The target was a beta-ketoacyl synthase N-terminal domain-containing protein from an unclassified Kribbella, possibly just one domain of it. Its site combined hydrophobic helical surfaces with an exposed strand edge and charged residues at the rim. A 74-residue minibinder covered it with its first and third helices and a trailing loop.

Target sequence: MSGLLEVHELVVLAEGYWPDVDDAGEPPALPGFVLSAFSPLAAVVAERCLGRLSERTARTGIVLVSDGDRVSAEHVRQTVAEGKRLGPLFFFQSVPNSVAGWIAARWDLRGPVVCVTDGGIDEAALLIGDGDADQVLIVQVGADQASAVIVTGGDPT

Starting binder: SDEKQKIFDLLQELAEEAVKEKPDMKKIKEIYNKLKKRIAKFAGEPDFAHKAALQTQSLLFEFLGIPIRVFWFN

The two are predicted to dock like this:
Amino acid sequence: MSGLLEVHELVVLAEGYWPDVDDAGEPPALPGFVLSAFSPLAAVVAERCLGRLSERTARTGIVLVSDGDRVSAEHVRQTVAEGKRLGPLFFFQSVPNSVAGWIAARWDLRGPVVCVTDGGIDEAALLIGDGDADQVLIVQVGADQASAVIVTGGDPT
Amino acid sequence: SDEKQKIFDLLQELAEEAVKEKPDMKKIKEIYNKLKKRIAKFAGEPDFAHKAALQTQSLLFEFLGIPIRVFWFN
Repeated sequence: MSGLLEVHELVVLAEGYWPDVDDAGEPPALPGFVLSAFSPLAAVVAERCLGRLSERTARTGIVLVSDGDRVSAEHVRQTVAEGKRLGPLFFFQSVPNSVAGWIAARWDLRGPVVCVTDGGIDEAALLIGDGDADQVLIVQVGADQASAVIVTGGDPT
Repeated sequence: SDEKQKIFDLLQELAEEAVKEKPDMKKIKEIYNKLKKRIAKFAGEPDFAHKAALQTQSLLFEFLGIPIRVFWFN
């Protein structure tokens, strides 16, 4: 991590983790999304990270780092195989990237959202270097753990 | 509304194609372009437009491994 931060000249402004000290069981429930732990994990680490940040900007992007939400993907495959429709409720509550929208709305983050399987720091550097964001929240989601860091450019001209 | 239903129909079409063993990438691109155009018409409802764009992104990423940037609508 520190080597990629140094190569891209990125500075970590805040961090958040699940589980962290005294965490037990499952992450806090996220109202409106109950299909899997993906969104609750992303939300709790985003809250912890952004809650520690002293200076926010609306020009903050979000990079989601994960292998996807297998529960949601299986639901899509089963529904299509049965000849059924997914419905608007699924699209607003069950798709993994809905949590990025929730975070963005809650914290007034107006930068771009991107999903990758790895290379979250590399992707954050691209967003900053392209001028699409001044800060980037990098949210990594695993099966039973997650982390978030927010980075900015330490940019020399 | 009827315009929102057209977006949900396109999202359904995208999902149906994306989960195939051999998705037709020309069809994927056509559906994606239609989604972009229709979602852009909802700039006056930025929360809906942003959510619809994120649904599109999620389907492309989850099933096809295609990353796209989704921008906030002002």

All structures here were computed rather than measured, so every effect on binding is a prediction.

Round 1 tried D2E, at a binder position in helix 1 with no steady target contact. Predicted binding was essentially unchanged. The glutamate kept the charge and likewise stayed off the target.

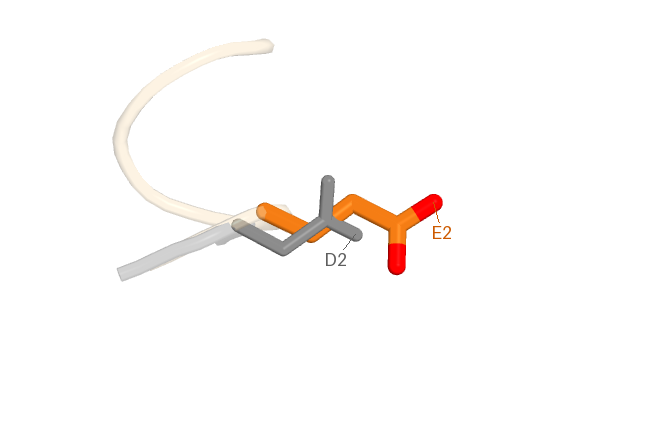
D2E, with the old side chain gray and the new one orange; target residues, blue in close-ups, are too distant to appear. Dashes in these pictures mark polar contacts in a single prediction; some don't hold up in repeat predictions, and the text doesn't count them.

Round 2 tested L11S/F48M, where the binder's leucine had rested against target F91 and its phenylalanine against target F92. Computed binding went down sharply. Neither replacement held a steady contact, and binder Q55 lost its hydrogen bonds. Uncovering the two target rings probably hurt, though the mutations' shares could not be separated.

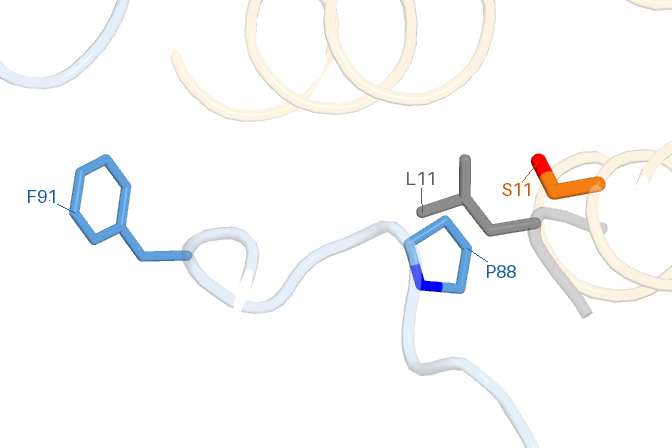
L11S beside target P88 and F91.

Round 3 introduced Q57I/W72D. Binder Q57 had hydrogen-bonded to target N97 and the V113 backbone, while W72 lay against target R110. Predicted affinity decreased greatly. Both positions lost contact, and the pose shifted, taking binder F48 and K51 off target F92. Isoleucine cannot form side-chain hydrogen bonds and aspartate lacks tryptophan's broad face, so either could have removed an anchor.

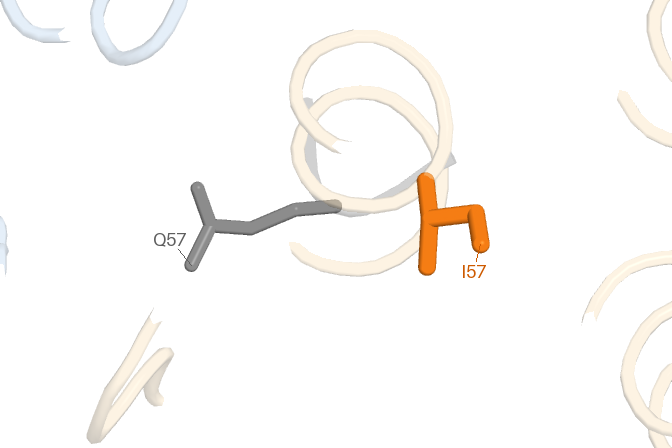
Q57I, with the old binder laid onto the new pose and no target residue close enough to draw.

In round 4, H50F/P67T replaced a histidine that had grazed target G101, A104 and V113 and a proline that had just reached target C115. The pair came out ahead in the prediction and entered the parent sequence, the base for further mutations. F50 settled against target V113, T67 met target V116, and binder S58 gained a hydrogen bond to the target N97 backbone. A closer fit along the strand was the likely benefit, from either mutation or both.

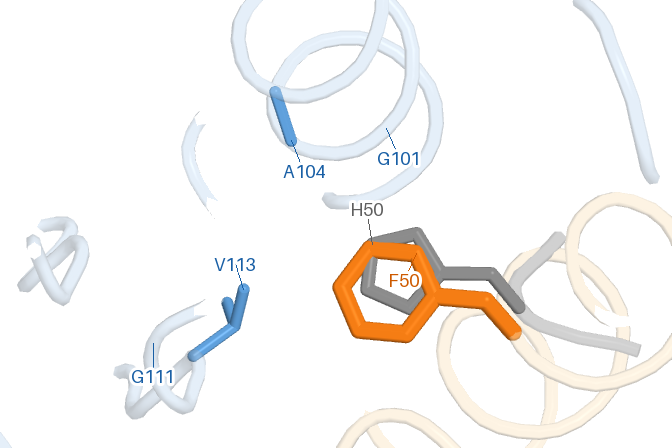
H50F among target G101, A104, G111 and V113.

Round 5 made Q55Y/S58H in helix 3. Q55 had hydrogen-bonded to target S98 and the F91 backbone, and S58 sat against target V95 and N97. Predicted binding was weaker. Y55 still touched target F91 and V95, and H58 added target P96, but both positions lost their hydrogen bonds. The rings may have been too bulky for this close approach.

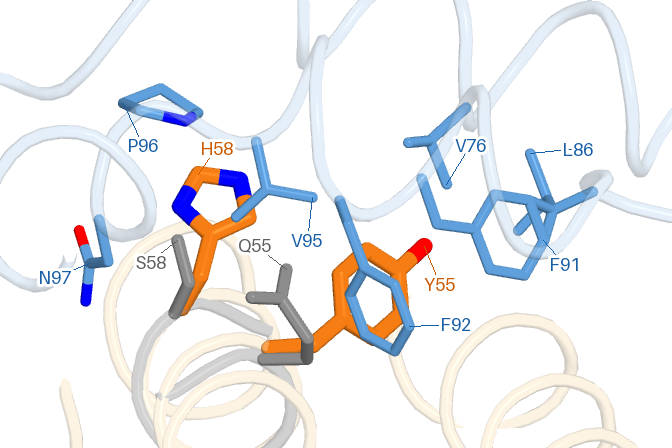
Q55Y/S58H near target F91, V95, P96 and N97.

Round 6 tested R69L in the binder's loop, where arginine had lain along target V114 and L127 and formed salt bridges with D130 and D132. Computed binding held level, and the parent sequence was kept. Leucine preserved the nonpolar contacts, suggesting that the salt bridges added little net benefit.

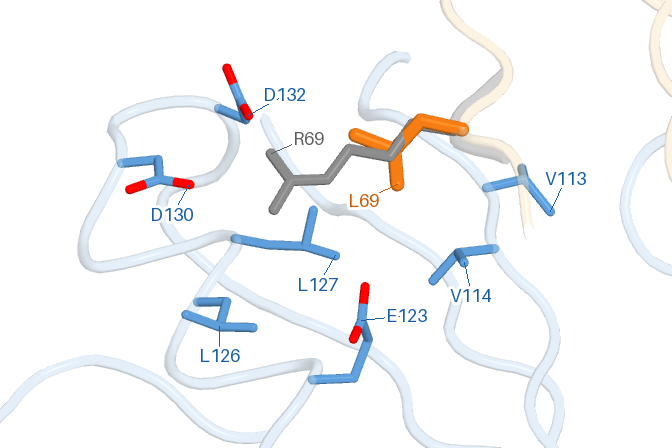
R69L with target V114, L127, D130 and D132.

Round 7 brought L54Y/V70Q. L54 had nestled against target N97 and V113, and V70 paired backbone to backbone with V113. The variant came out far behind in the prediction. The backbone bond survived, but Y54 retained only V113, and binder F50 lost its contact with that residue. Crowding by tyrosine was plausible, although V70Q may have contributed.

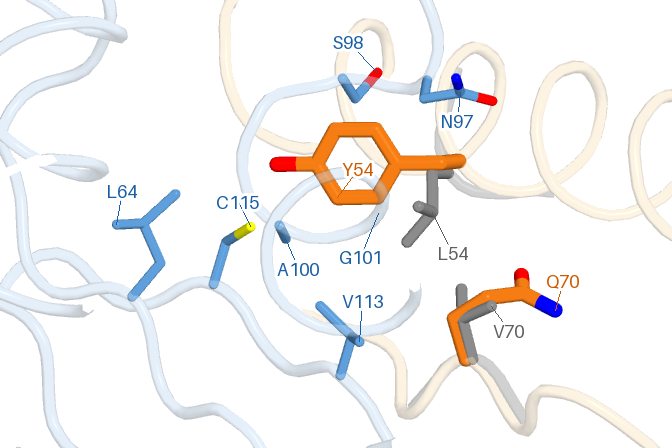
L54Y/V70Q around target N97, G101, V113 and C115.

Round 8 combined A52P/S58F, changing an alanine that had brushed target F92 and the serine bonded to the target N97 backbone. Predicted binding was far weaker. The binder could not be placed reliably, leaving its contacts unknown. Proline may have disrupted helix 3, or phenylalanine may have overfilled the serine's space.

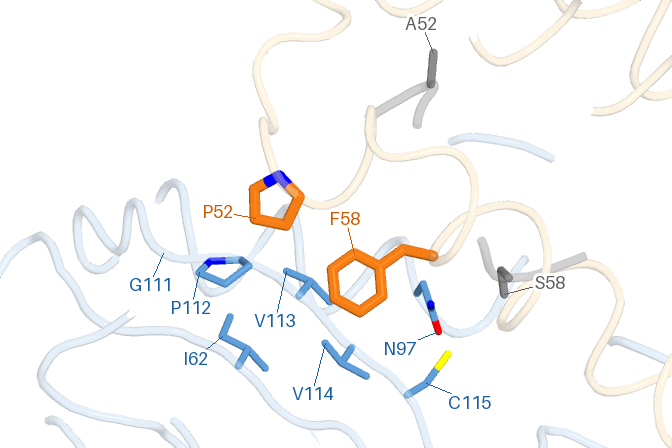
A52P/S58F laid onto the earlier design's pose, with target N97, V113 and C115.

Round 9 examined V19W in helix 1, where valine had touched target R77 and V80. Predicted affinity decreased. Tryptophan kept only R77, and binder Q57 and S58 each lost an interaction, hinting that the large ring disturbed the binder's seating.

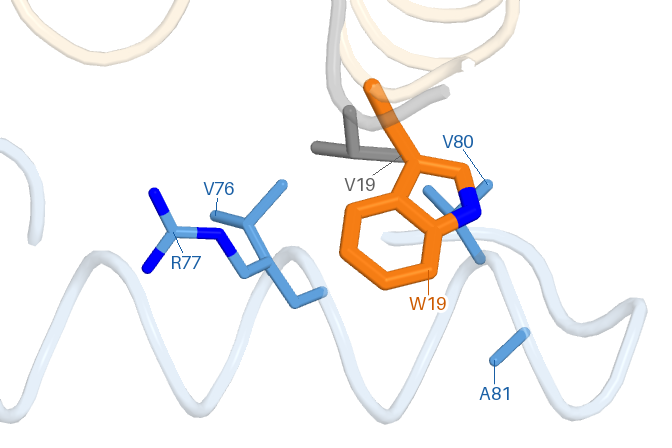
V19W facing target V76, R77, V80 and A81.

Round 10 applied L54I to the leucine lying against target N97 and V113. Predicted binding stayed about the same, and the mutation was not kept. Isoleucine held V113 alone, and binder Q57 lost its bond to target N97. New contacts, including binder F50 with target A104 and binder L59 with target V95, may have compensated.

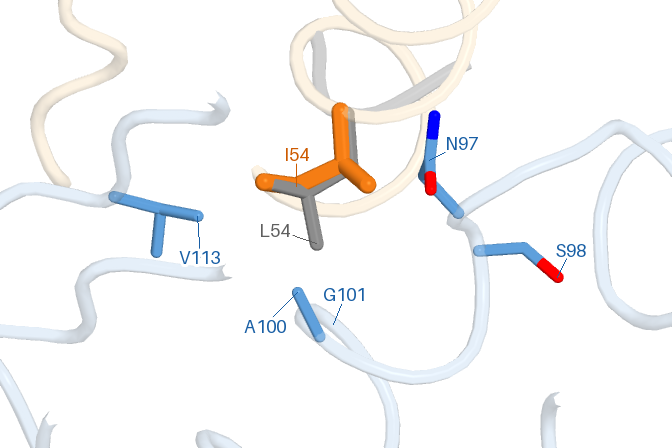
L54I beside target N97, G101 and V113.

Round 11 changed the same leucine with L54K. Computed binding went down. Lysine touched target V113 and hydrogen-bonded to the N97 backbone, while binder Q57 lost much of its hold. Since isoleucine had been tolerated despite similar losses at Q57, partly burying a charge seemed the likelier cost.

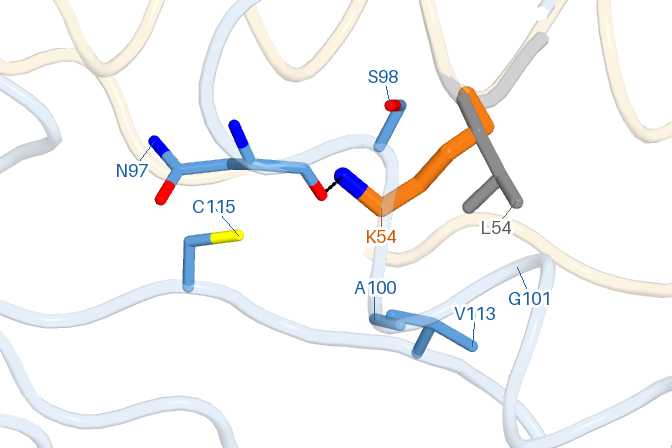
L54K beside target N97, V113 and C115.

Round 12 tried Q55A, replacing the glutamine that had contacted target F91 and V95 and hydrogen-bonded to S98 and the F91 backbone. Predicted binding was stronger, and the mutation joined the parent sequence. Alanine kept only its nonpolar contact with F91, but binder A52 now rested on target F92, F50 reached target G101, and S58 gained another bond to target N97. A small side chain apparently let the helix sit more snugly, consistent with the result for tyrosine in round 5.

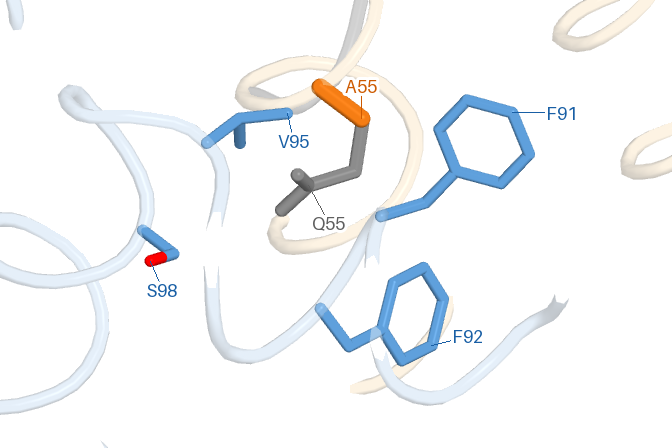
Q55A among target F91, F92, V95 and S98.

Round 13 tested L11V/K51W, at residues that had leaned on target F91 and F92, respectively. This pair came out behind in the prediction. V11 retained F91 and W51 spread across target F92, S98 and G101, but binder A52 lost F92. Tryptophan may have wedged the helix outward, or valine may have covered F91 less well.

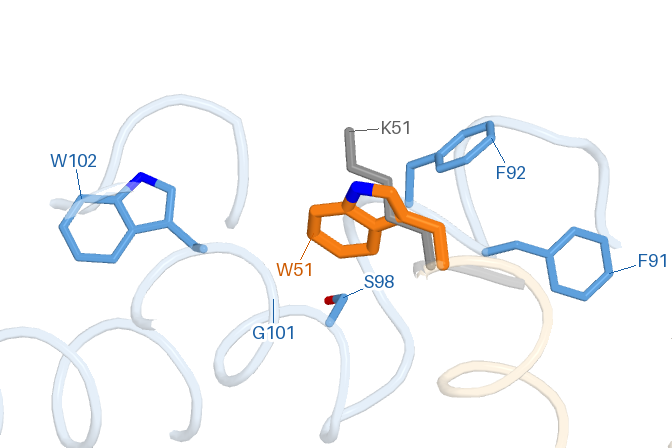
K51W near target F92, S98, G101 and W102.

In round 14, F61M replaced a ring that had spanned target C115, V116 and T117. Predicted affinity hardly moved, so the parent sequence stood. Methionine touched only C115, suggesting that the wider coverage was dispensable.

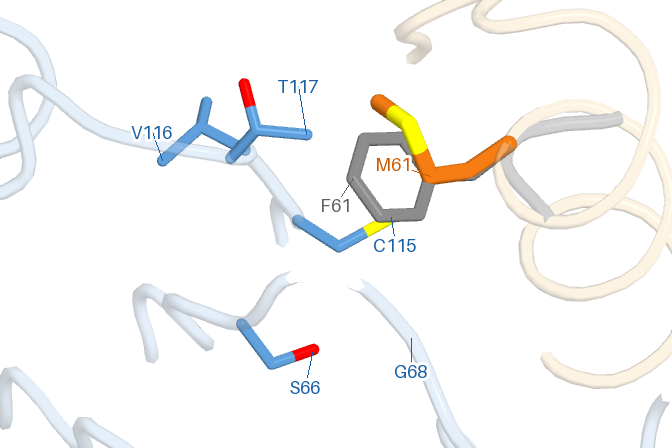
F61M alongside target C115, V116 and T117.

Round 15 made E62D, shortening a glutamate that had touched target G68 and A73 and hydrogen-bonded to the D69 backbone. Computed binding was comparable, and E62 stayed. Aspartate met target P96 instead, perhaps an even trade.

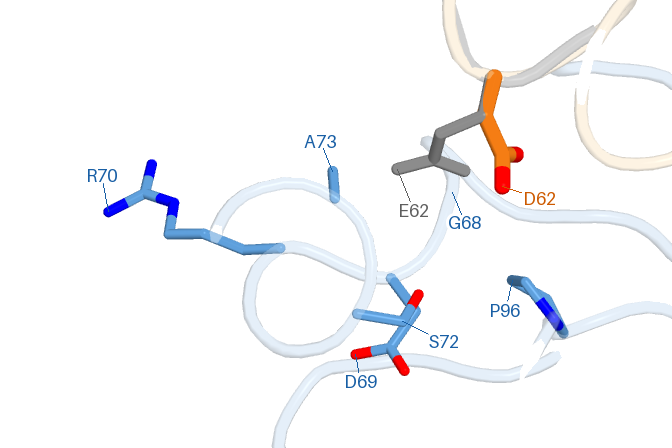
E62D with target G68, D69, A73 and P96.

Round 16 introduced F48M/F63R. F48 had contacted target F92, and F63 had covered target A73, V76 and R77. Predicted affinity decreased steeply. M48 still reached F92, but R63 found no steady partner, and binder V19 lost target R77. Putting a positive charge on a hydrophobic patch beside R77 probably hurt, though F48M, also present in round 2, could not be excluded.

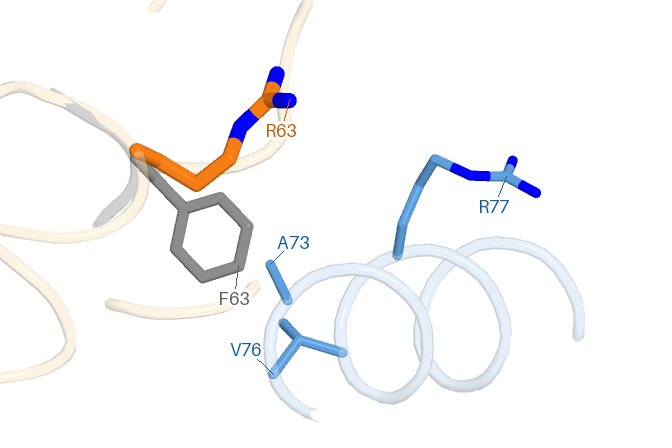
F63R opposite target A73, V76 and R77.

Round 17 tested F50H/R69M. F50 had sat against target G101 and V113, while R69 touched target V114 and L127 and paired with D130 and D132. The prediction put the variant level with the parent sequence, which was retained. H50 only skimmed the surface, and M69 lost the salt bridges but contacted target P112, V114 and L127. Either the mutations offset each other or neither mattered much.

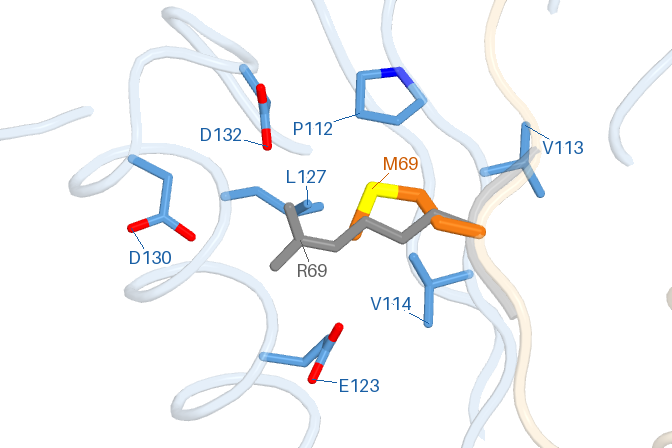
R69M near target P112, V114, L127 and D132.

The best design overall carried H50F/Q55A/P67T, and its predicted binding was far stronger than the starting binder's, with a confidently modeled interface.

Final binder: SDEKQKIFDLLQELAEEAVKEKPDMKKIKEIYNKLKKRIAKFAGEPDFAFKAALATQSLLFEFLGITIRVFWFN

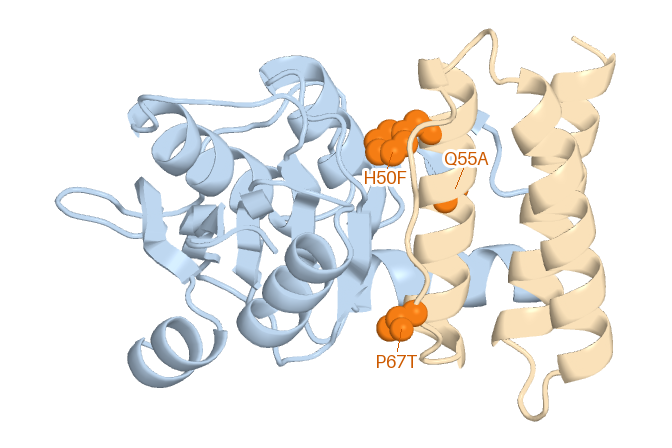
The final complex, with the target pale blue, the binder pale orange and the H50F/Q55A/P67T side chains as orange spheres.

Taken together, the predictions favored hydrophobic cover for target F91 and F92, supplied by binder F8, L11 and F48, and for the target helix from A73 to V80, supplied by binder V19 and F63. Along helix 3 they favored alanine at 55, the only gain traced to a single mutation, and leucine or isoleucine at 54. Paired mutations also supported a small serine at 58, a hydrogen-bonding glutamine at 57 and tryptophan at 72. F50 with T67 helped, though neither was shown to be essential. Positions 2 and 62 accepted either acidic residue, 61 accepted methionine, and 69 tolerated losing its charge. The predictions disfavored tryptophan at 19 and lysine at 54 and, in combinations, large rings at 51, 54, 55 or 58, proline within helix 3, methionine at 48, and polar residues in place of L11 or F63.